# Side-chain preferences at a nanobody interface with HUU18_09860

The target is the UPF0235 protein HUU18_09860 from Phycisphaerae: MGDKSGESRGDTRPGGCRIALRVVPGSRRDSIVGWLGERLKVKIAAPPQDGRANQGVIRLLARALGVSEKSVTIINGEHMPEKVVEIAGVDPAWARQRLEGEMSRG

The starting binder is a nanobody, numbered sequentially along its chain: QVQLAESGGGLVQPGGSLRLSCSASGGIFILSLVGWYRQAPGKQRELVASILIFGSGATNYADSVKGRFTISRDNVEKRVYLEMNNLKPEDTAVYYCNALRGLSDYWGQGTQVTVSS

Backbone model:
Amino acid sequence: MGDKSGESRGDTRPGGCRIALRVVPGSRRDSIVGWLGERLKVKIAAPPQDGRANQGVIRLLARALGVSEKSVTIINGEHMPEKVVEIAGVDPAWARQRLEGEMSRG
Amino acid sequence: QVQLAESGGGLVQPGGSLRLSCSASGGIFILSLVGWYRQAPGKQRELVASILIFGSGATNYADSVKGRFTISRDNVEKRVYLEMNNLKPEDTAVYYCNALRGLSDYWGQGTQVTVSS
């Protein structure tokens, strides 16, 4: 994994695009639902236990943005439905456009 | 469009305490995440602590400050505070308030904290 942005302690790294989320675990499938105020609402099929929902969040956002899962770090709210993720190496304006395009796919 | 203002920096002896304050134009409740970053001379800016404005108010701390620093929000005064206790020379840095609104980041101008005898 040679394209990581630095140290293994990436949760404290500066920079990148940050996204506040509202996560709904235990859903039928993973999806980007839409904006809930300033937060992105996502549905995750995986249950919340043992970090499974968090891995689902990471996978969903990485796929939507076309980046490695290692580029996606939960930096706040690891154990809560309200979370913030950081995505290394991604421009915020580009990310917004891409995420909004994923919403129309349902 | 969001302007952040920091206060509370200064010169303090090792083992001392300081309380930093951050306010936002439009109040903190238009924000998602507020945090404190610091930059020492010759080093990259690093996260110190952050607090989620929505929901439970979940916090995050850098390992180097856990147990010594506390981030909090005050709903009445509409400010975010960083209480810094047992300060060490390595805590010397410019401290910046940072805020997230949507996908946009906002930064304050910074406040100097110097820990020196």

The site spans target strands bearing Arg18, Ala20, Trp35, Asn76 and Val84, a loop bearing Glu38, and a helix bearing Arg96. All structures and binding outcomes here are computational predictions, not measurements. Each variant mutates the current lead, initially the starting binder, and is compared with it.

## The strand surface around target Arg18 and Asn76

The first variant combines Ser32Thr (CDR1), Gly55Phe (CDR2) and Asn98Asp (CDR3). Ser32 and Gly55 graze the target's Ala20 and Glu82, respectively, while Asn98 hydrogen-bonds to its Arg18. The variant is expected to be a weaker binder. Asp98 forms salt bridges with target Arg13 and Arg18, but the pose shifts and binder Tyr37 loses its bond to Arg18, possibly offsetting the gain.

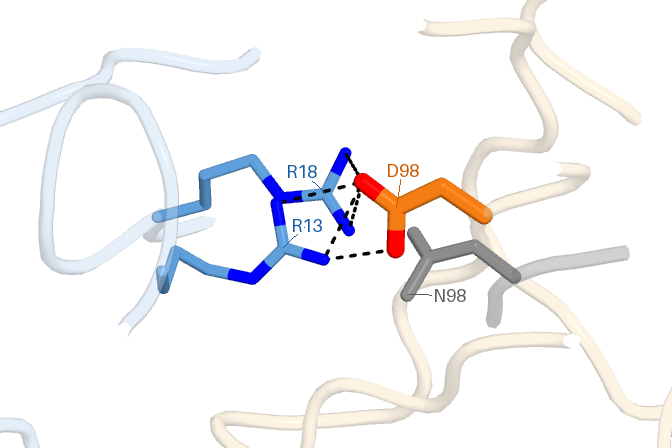
Asn98Asp beside target Arg13 and Arg18, with the old side chain gray, the new one orange and target residues blue. Each close-up shows one of several predicted models, with close polar atoms joined by dashes; a bond that most other predictions lack is treated as absent in the text.

Leu33Ile, Phe54Ser and Asn98Ser alter residues that contact, respectively, the target's Asn76 and Val84, its Arg39, and its Arg18. A far weaker binder is expected. All these partners remain, with Ser54 hydrogen-bonding where Phe54 packed, so the contacts do not readily explain the decline.

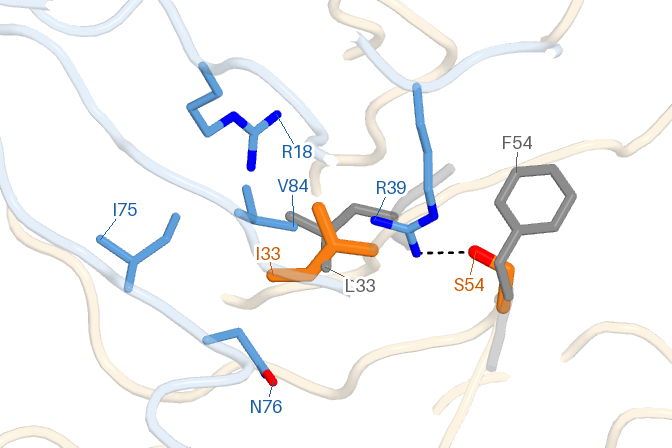
Leu33Ile and Phe54Ser near target Arg39, Asn76 and Val84.

Leu33Glu alone puts a charge where leucine rests on target Asn76 and Val84. This is expected to be a weaker binder. Glu33 pairs with target Arg18 and hydrogen-bonds to Asn76, but these gains may not repay stripping water from a carboxylate beside the nonpolar Val84.

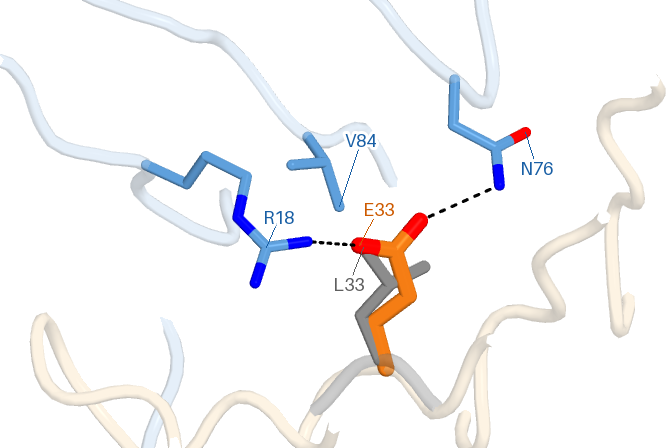
Leu33Glu with target Arg18, Asn76 and Val84, the old binder laid onto the new pose.

## CDR3 and the pocket at target Trp35

Ser32Ala accompanies Leu103Ile. The serine only brushes target Ala20, whereas the leucine lies against target Ile19, Trp35 and Arg96. Expected to be a stronger binder, this variant becomes the current lead. In a shifted pose, Ala32 packs on target Glu38, Ile103 additionally reaches Cys17 and Ala95, and binder Gly102 gains a backbone hydrogen bond with target Ala20. CDR3 appears better seated, although neither mutation is tested alone.

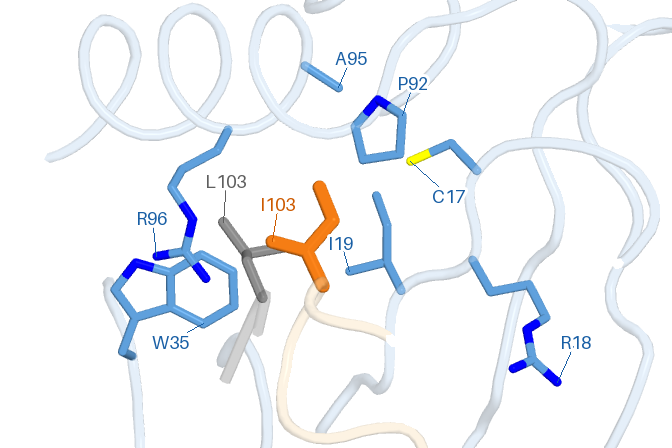
Leu103Ile among target Cys17, Ile19, Trp35, Ala95 and Arg96.

Ile103Lys and Asp105Arg replace the pocket's occupant and an aspartate paired with target Arg13 and Arg18. The expectation is a far weaker binder. No reliable pose emerges, plausibly because lysine brings charge into a largely nonpolar pocket and Arg105 faces like charges.

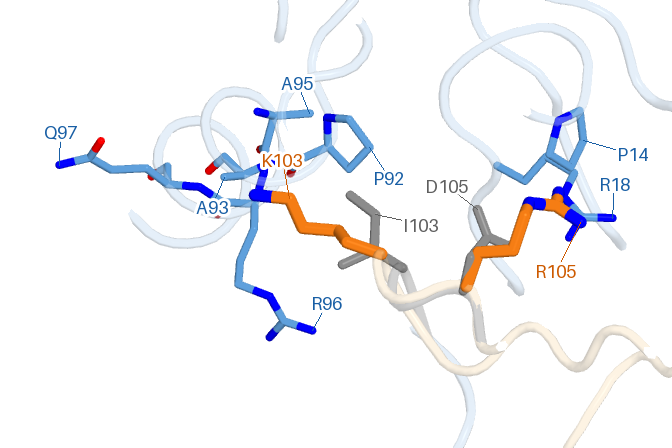
Ile103Lys and Asp105Arg near target Arg18, Ala95 and Arg96, the variant laid onto the earlier pose.

Asn98Gln lengthens a residue hydrogen-bonded to target Arg18, and Gly102Phe enlarges one whose backbone pairs with target Ala20 and Glu38. This variant is expected to be a far weaker binder. Gln98 scarcely reaches Arg18, while Phe102 packs on target Trp35 and loses the Ala20 bond. Binder Ile103 leaves Trp35, suggesting that the ring displaces the loop.

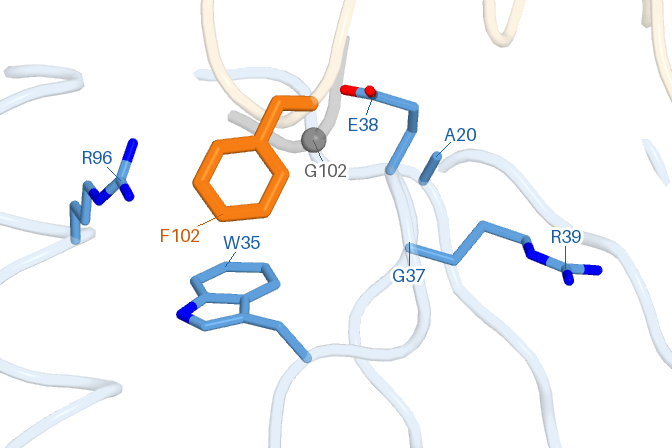
Gly102Phe beside target Ala20, Trp35, Glu38 and Arg96.

Ile30His, Phe54Val and Asn98Trp come next. Ile30 grazes target Glu38, Phe54 now packs against it, and Asn98 bonds to target Arg18. The combination is expected to be a stronger binder and becomes the current lead. His30 remains peripheral, Val54 adds a backbone hydrogen bond to target Arg39, and Trp98 packs on Arg18. Aromatic rings pair well with arginine, but restored contacts from binder Leu33 and Ala58 to target Asn76 may also contribute.

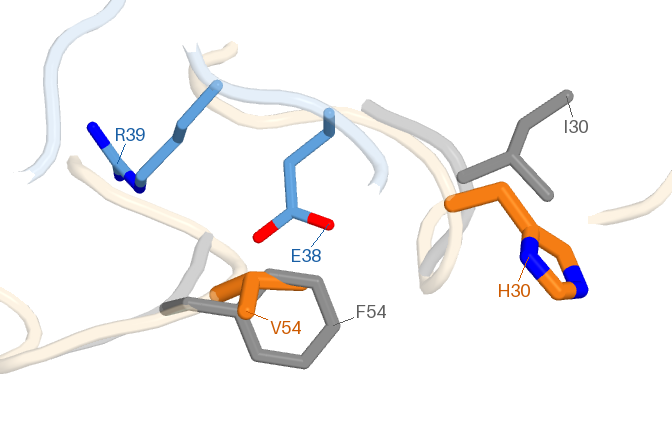
Phe54Val and Ile30His near target Glu38 and Arg39.

Gly102Pro and Ile103Val alter both the backbone link to target Ala20 and Glu38 and the residue filling the pocket. A far weaker binder is expected. Proline, lacking an amide hydrogen, keeps only the Ala20 bond. The shorter Val103 touches target Pro92 but loses Ala95 and Arg96, probably leaving the pocket underfilled.

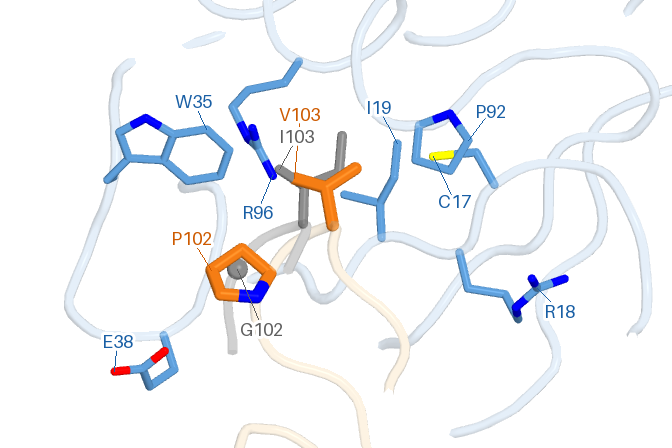
Ile103Val and Gly102Pro with target Ile19, Trp35, Glu38 and Pro92.

Gly102Phe and Ile103Leu replace the same backbone link and pocket residue. This pair is also expected to give a far weaker binder. Phe102 rests on target Glu38 with neither backbone bond, and Leu103 misses target Ala95. The lost pairing is the likelier cause, since leucine occupies the pocket in the starting binder.

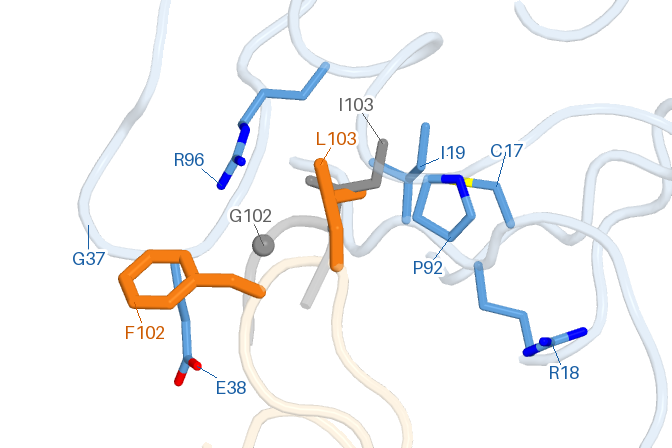
Ile103Leu and Gly102Phe near target Ile19, Glu38 and Arg96.

His30Arg, Val54His and Gly102Ile all border target Glu38: His30 grazes it, Val54 packs on it while bonding to target Arg39, and Gly102 pairs with its backbone and Ala20's. The variant is expected to be a far weaker binder. Arg30 stays marginal and His54 loses the Arg39 bond. Ile102 keeps both backbone bonds, yet the pose shifts and Trp35 contacts it instead of binder Ile103, suggesting crowding.

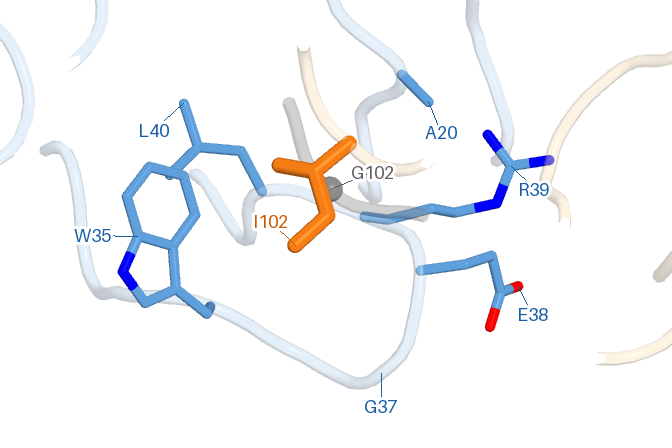
Gly102Ile among target Ala20, Trp35, Glu38 and Arg39.

## The binder's loops along target Glu38 and Val84

Leu33Glu recurs in the current lead, where leucine still covers target Asn76 and Val84. Again a weaker binder is expected. Glu33 hydrogen-bonds to Asn76 but forms no salt bridge, and binder Ser50 loses its own Asn76 bond. Both isolated tests suggest that this position prefers leucine's nonpolar surface to a negative charge.

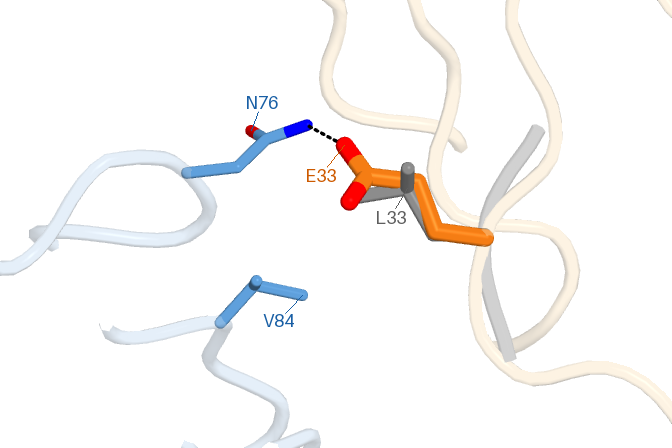
Leu33Glu against target Asn76 and Val84.

Gly55Tyr and Thr59Ser change CDR2 residues that skim target Glu82 and Asn76, while Arg101Gly removes a side chain packed on target Glu38. Together they are expected to make a far weaker binder. Tyr55 finds no stable partner and Ser59 remains marginal. Gly101 hardly meets Glu38, and binder Ala32 and Val54 withdraw from it, so poorer coverage of this loop may be responsible.

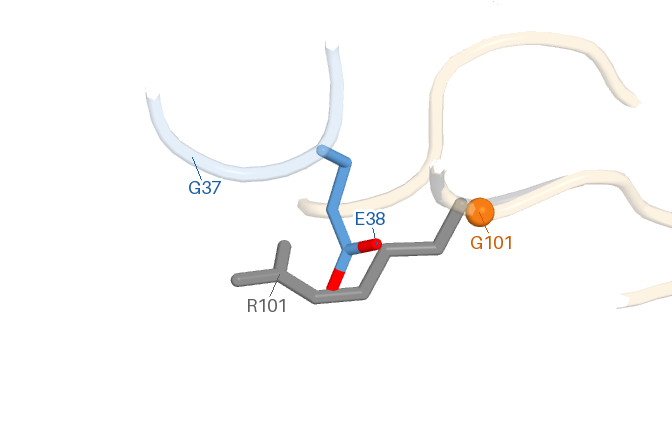
Arg101Gly beside target Gly37 and Glu38.

Arg101Gln and Gly102Ser modify the residue resting on target Glu38 and its backbone-paired neighbor. This variant is expected to be a weaker binder. Gln101 still packs there and Ser102 keeps both backbone bonds, but binder Ala32 and Val54 lose Glu38. Either the missing positive charge or the added bulk could matter.

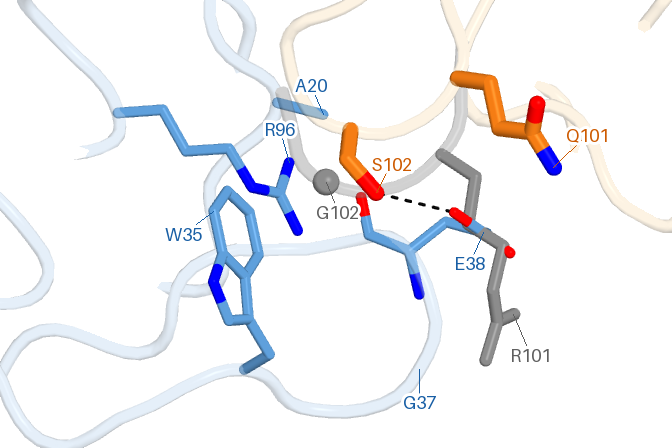
Gly102Ser and Arg101Gln near target Ala20, Trp35 and Glu38.

Leu33Ala, Ser50His and Ile103Phe replace, respectively, packing on target Asn76 and Val84, a hydrogen bond to Asn76, and the pocket's occupant. The expected result is a far weaker binder. Ala33 only grazes Val84, and His50 packs on target Ile75 instead. Phe103 reaches target Cys17 and Leu99, but binder Gly102 loses both backbone bonds, as though the ring props the loop away.

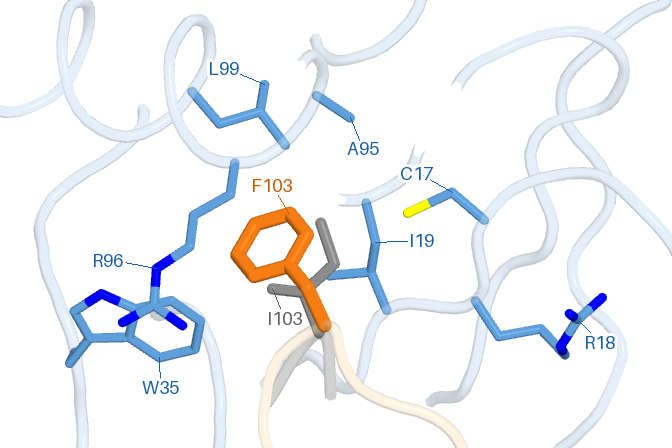
Ile103Phe among target Cys17, Ile19, Trp35, Arg96 and Leu99.

Ala32Ser and Val54His change two residues packed on target Glu38, the latter also bonded to Arg39, while Ile103Met changes the pocket residue. The variant is expected to be about as strong a binder as the current lead, which is retained. Ser32 gains a backbone bond to Arg39 as His54 loses one. Met103 keeps isoleucine's partners and adds target Leu99, suggesting that a flexible nonpolar chain fits.

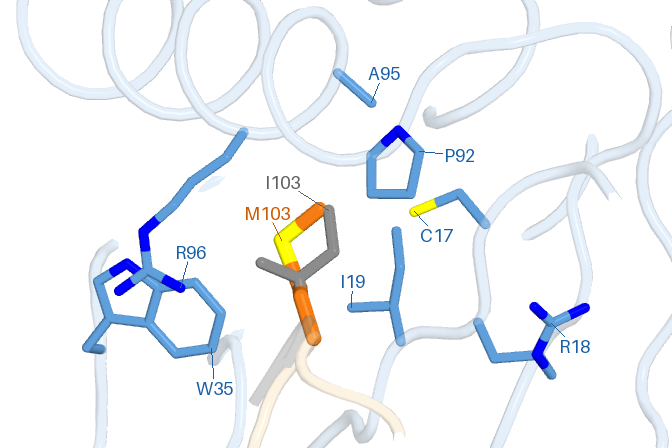
Ile103Met with target Ile19, Trp35, Ala95 and Arg96.

Val54Tyr, Ala58Leu and Arg101Gln follow. Val54 and Arg101 pack on target Glu38, and the backbones of Val54 and Ala58 bond to target Arg39 and Asn76, respectively. A far weaker binder is expected. Glu38 packing survives, but both bonds disappear and binder Leu33 and Leu52 lose contacts, perhaps because the bulkier CDR2 sits less closely.

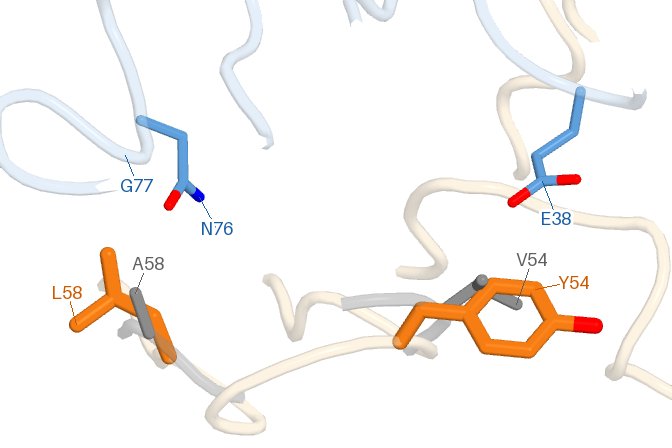
Val54Tyr and Ala58Leu near target Glu38, Asn76 and Gly77.

Ser56Ile alone replaces a CDR2 serine lying against target Met80. It is expected to give a stronger binder and becomes the current lead. Ile56 has no persistent target contact, while binder Val54 moves from target Glu38 and Arg39 to Glu82. The contacts leave the gain unexplained, though a change in loop shape is possible.

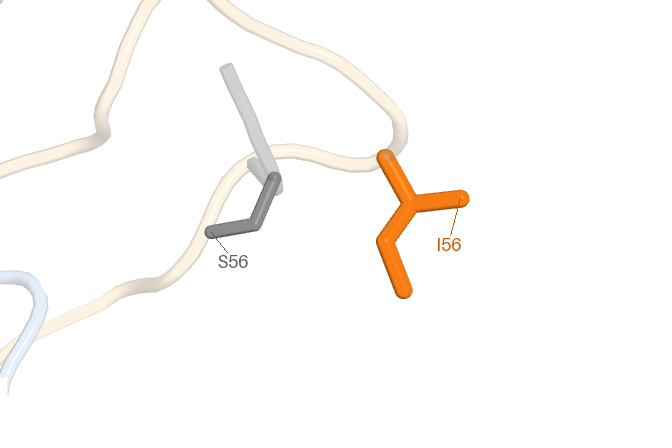
Ser56Ile, with the old binder laid onto the new pose and no target residue near enough to draw.

## What the target asks of a binder

The best design carries Ile30His, Ser32Ala, Phe54Val, Ser56Ile, Asn98Trp and Leu103Ile, and is expected to be a far stronger binder than the start: QVQLAESGGGLVQPGGSLRLSCSASGGIFHLALVGWYRQAPGKQRELVASILIVGIGATNYADSVKGRFTISRDNVEKRVYLEMNNLKPEDTAVYYCWALRGISDYWGQGTQVTVSS

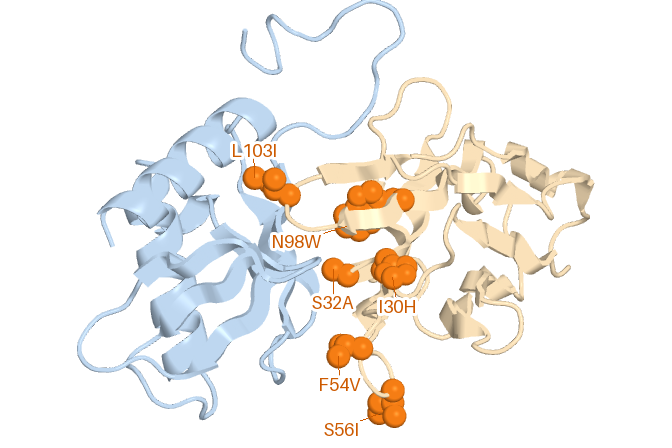
The final complex, with the target pale blue, the binder pale orange and mutated side chains as orange spheres.

The predictions favor an interface built on CDR3, although most mutations are assessed only in combination. Binder Gly102 pairs with the backbone of target Ala20 and Glu38, and Ile103, or possibly methionine, fills the pocket of target Ile19, Trp35, Ala95 and Arg96. Target Arg18 is met by the aromatic Trp98, nonpolar Leu100 and acidic Asp105, and target Glu38 by Ala32 and Arg101. On the strands, the predictions favor Leu33 over target Val84 and small residues at binder positions 50 and 58 bonding to target Asn76, supported by Val54 and Ile56 in CDR2.

They disfavor glutamate at binder position 33, any tested replacement of Arg101 or Gly102, and positive charges introduced together at 103 and 105. Variants with valine or phenylalanine at 103 also fare poorly. Added salt bridges or packing do not ensure stronger predicted binding, particularly when they disturb how CDR3 sits.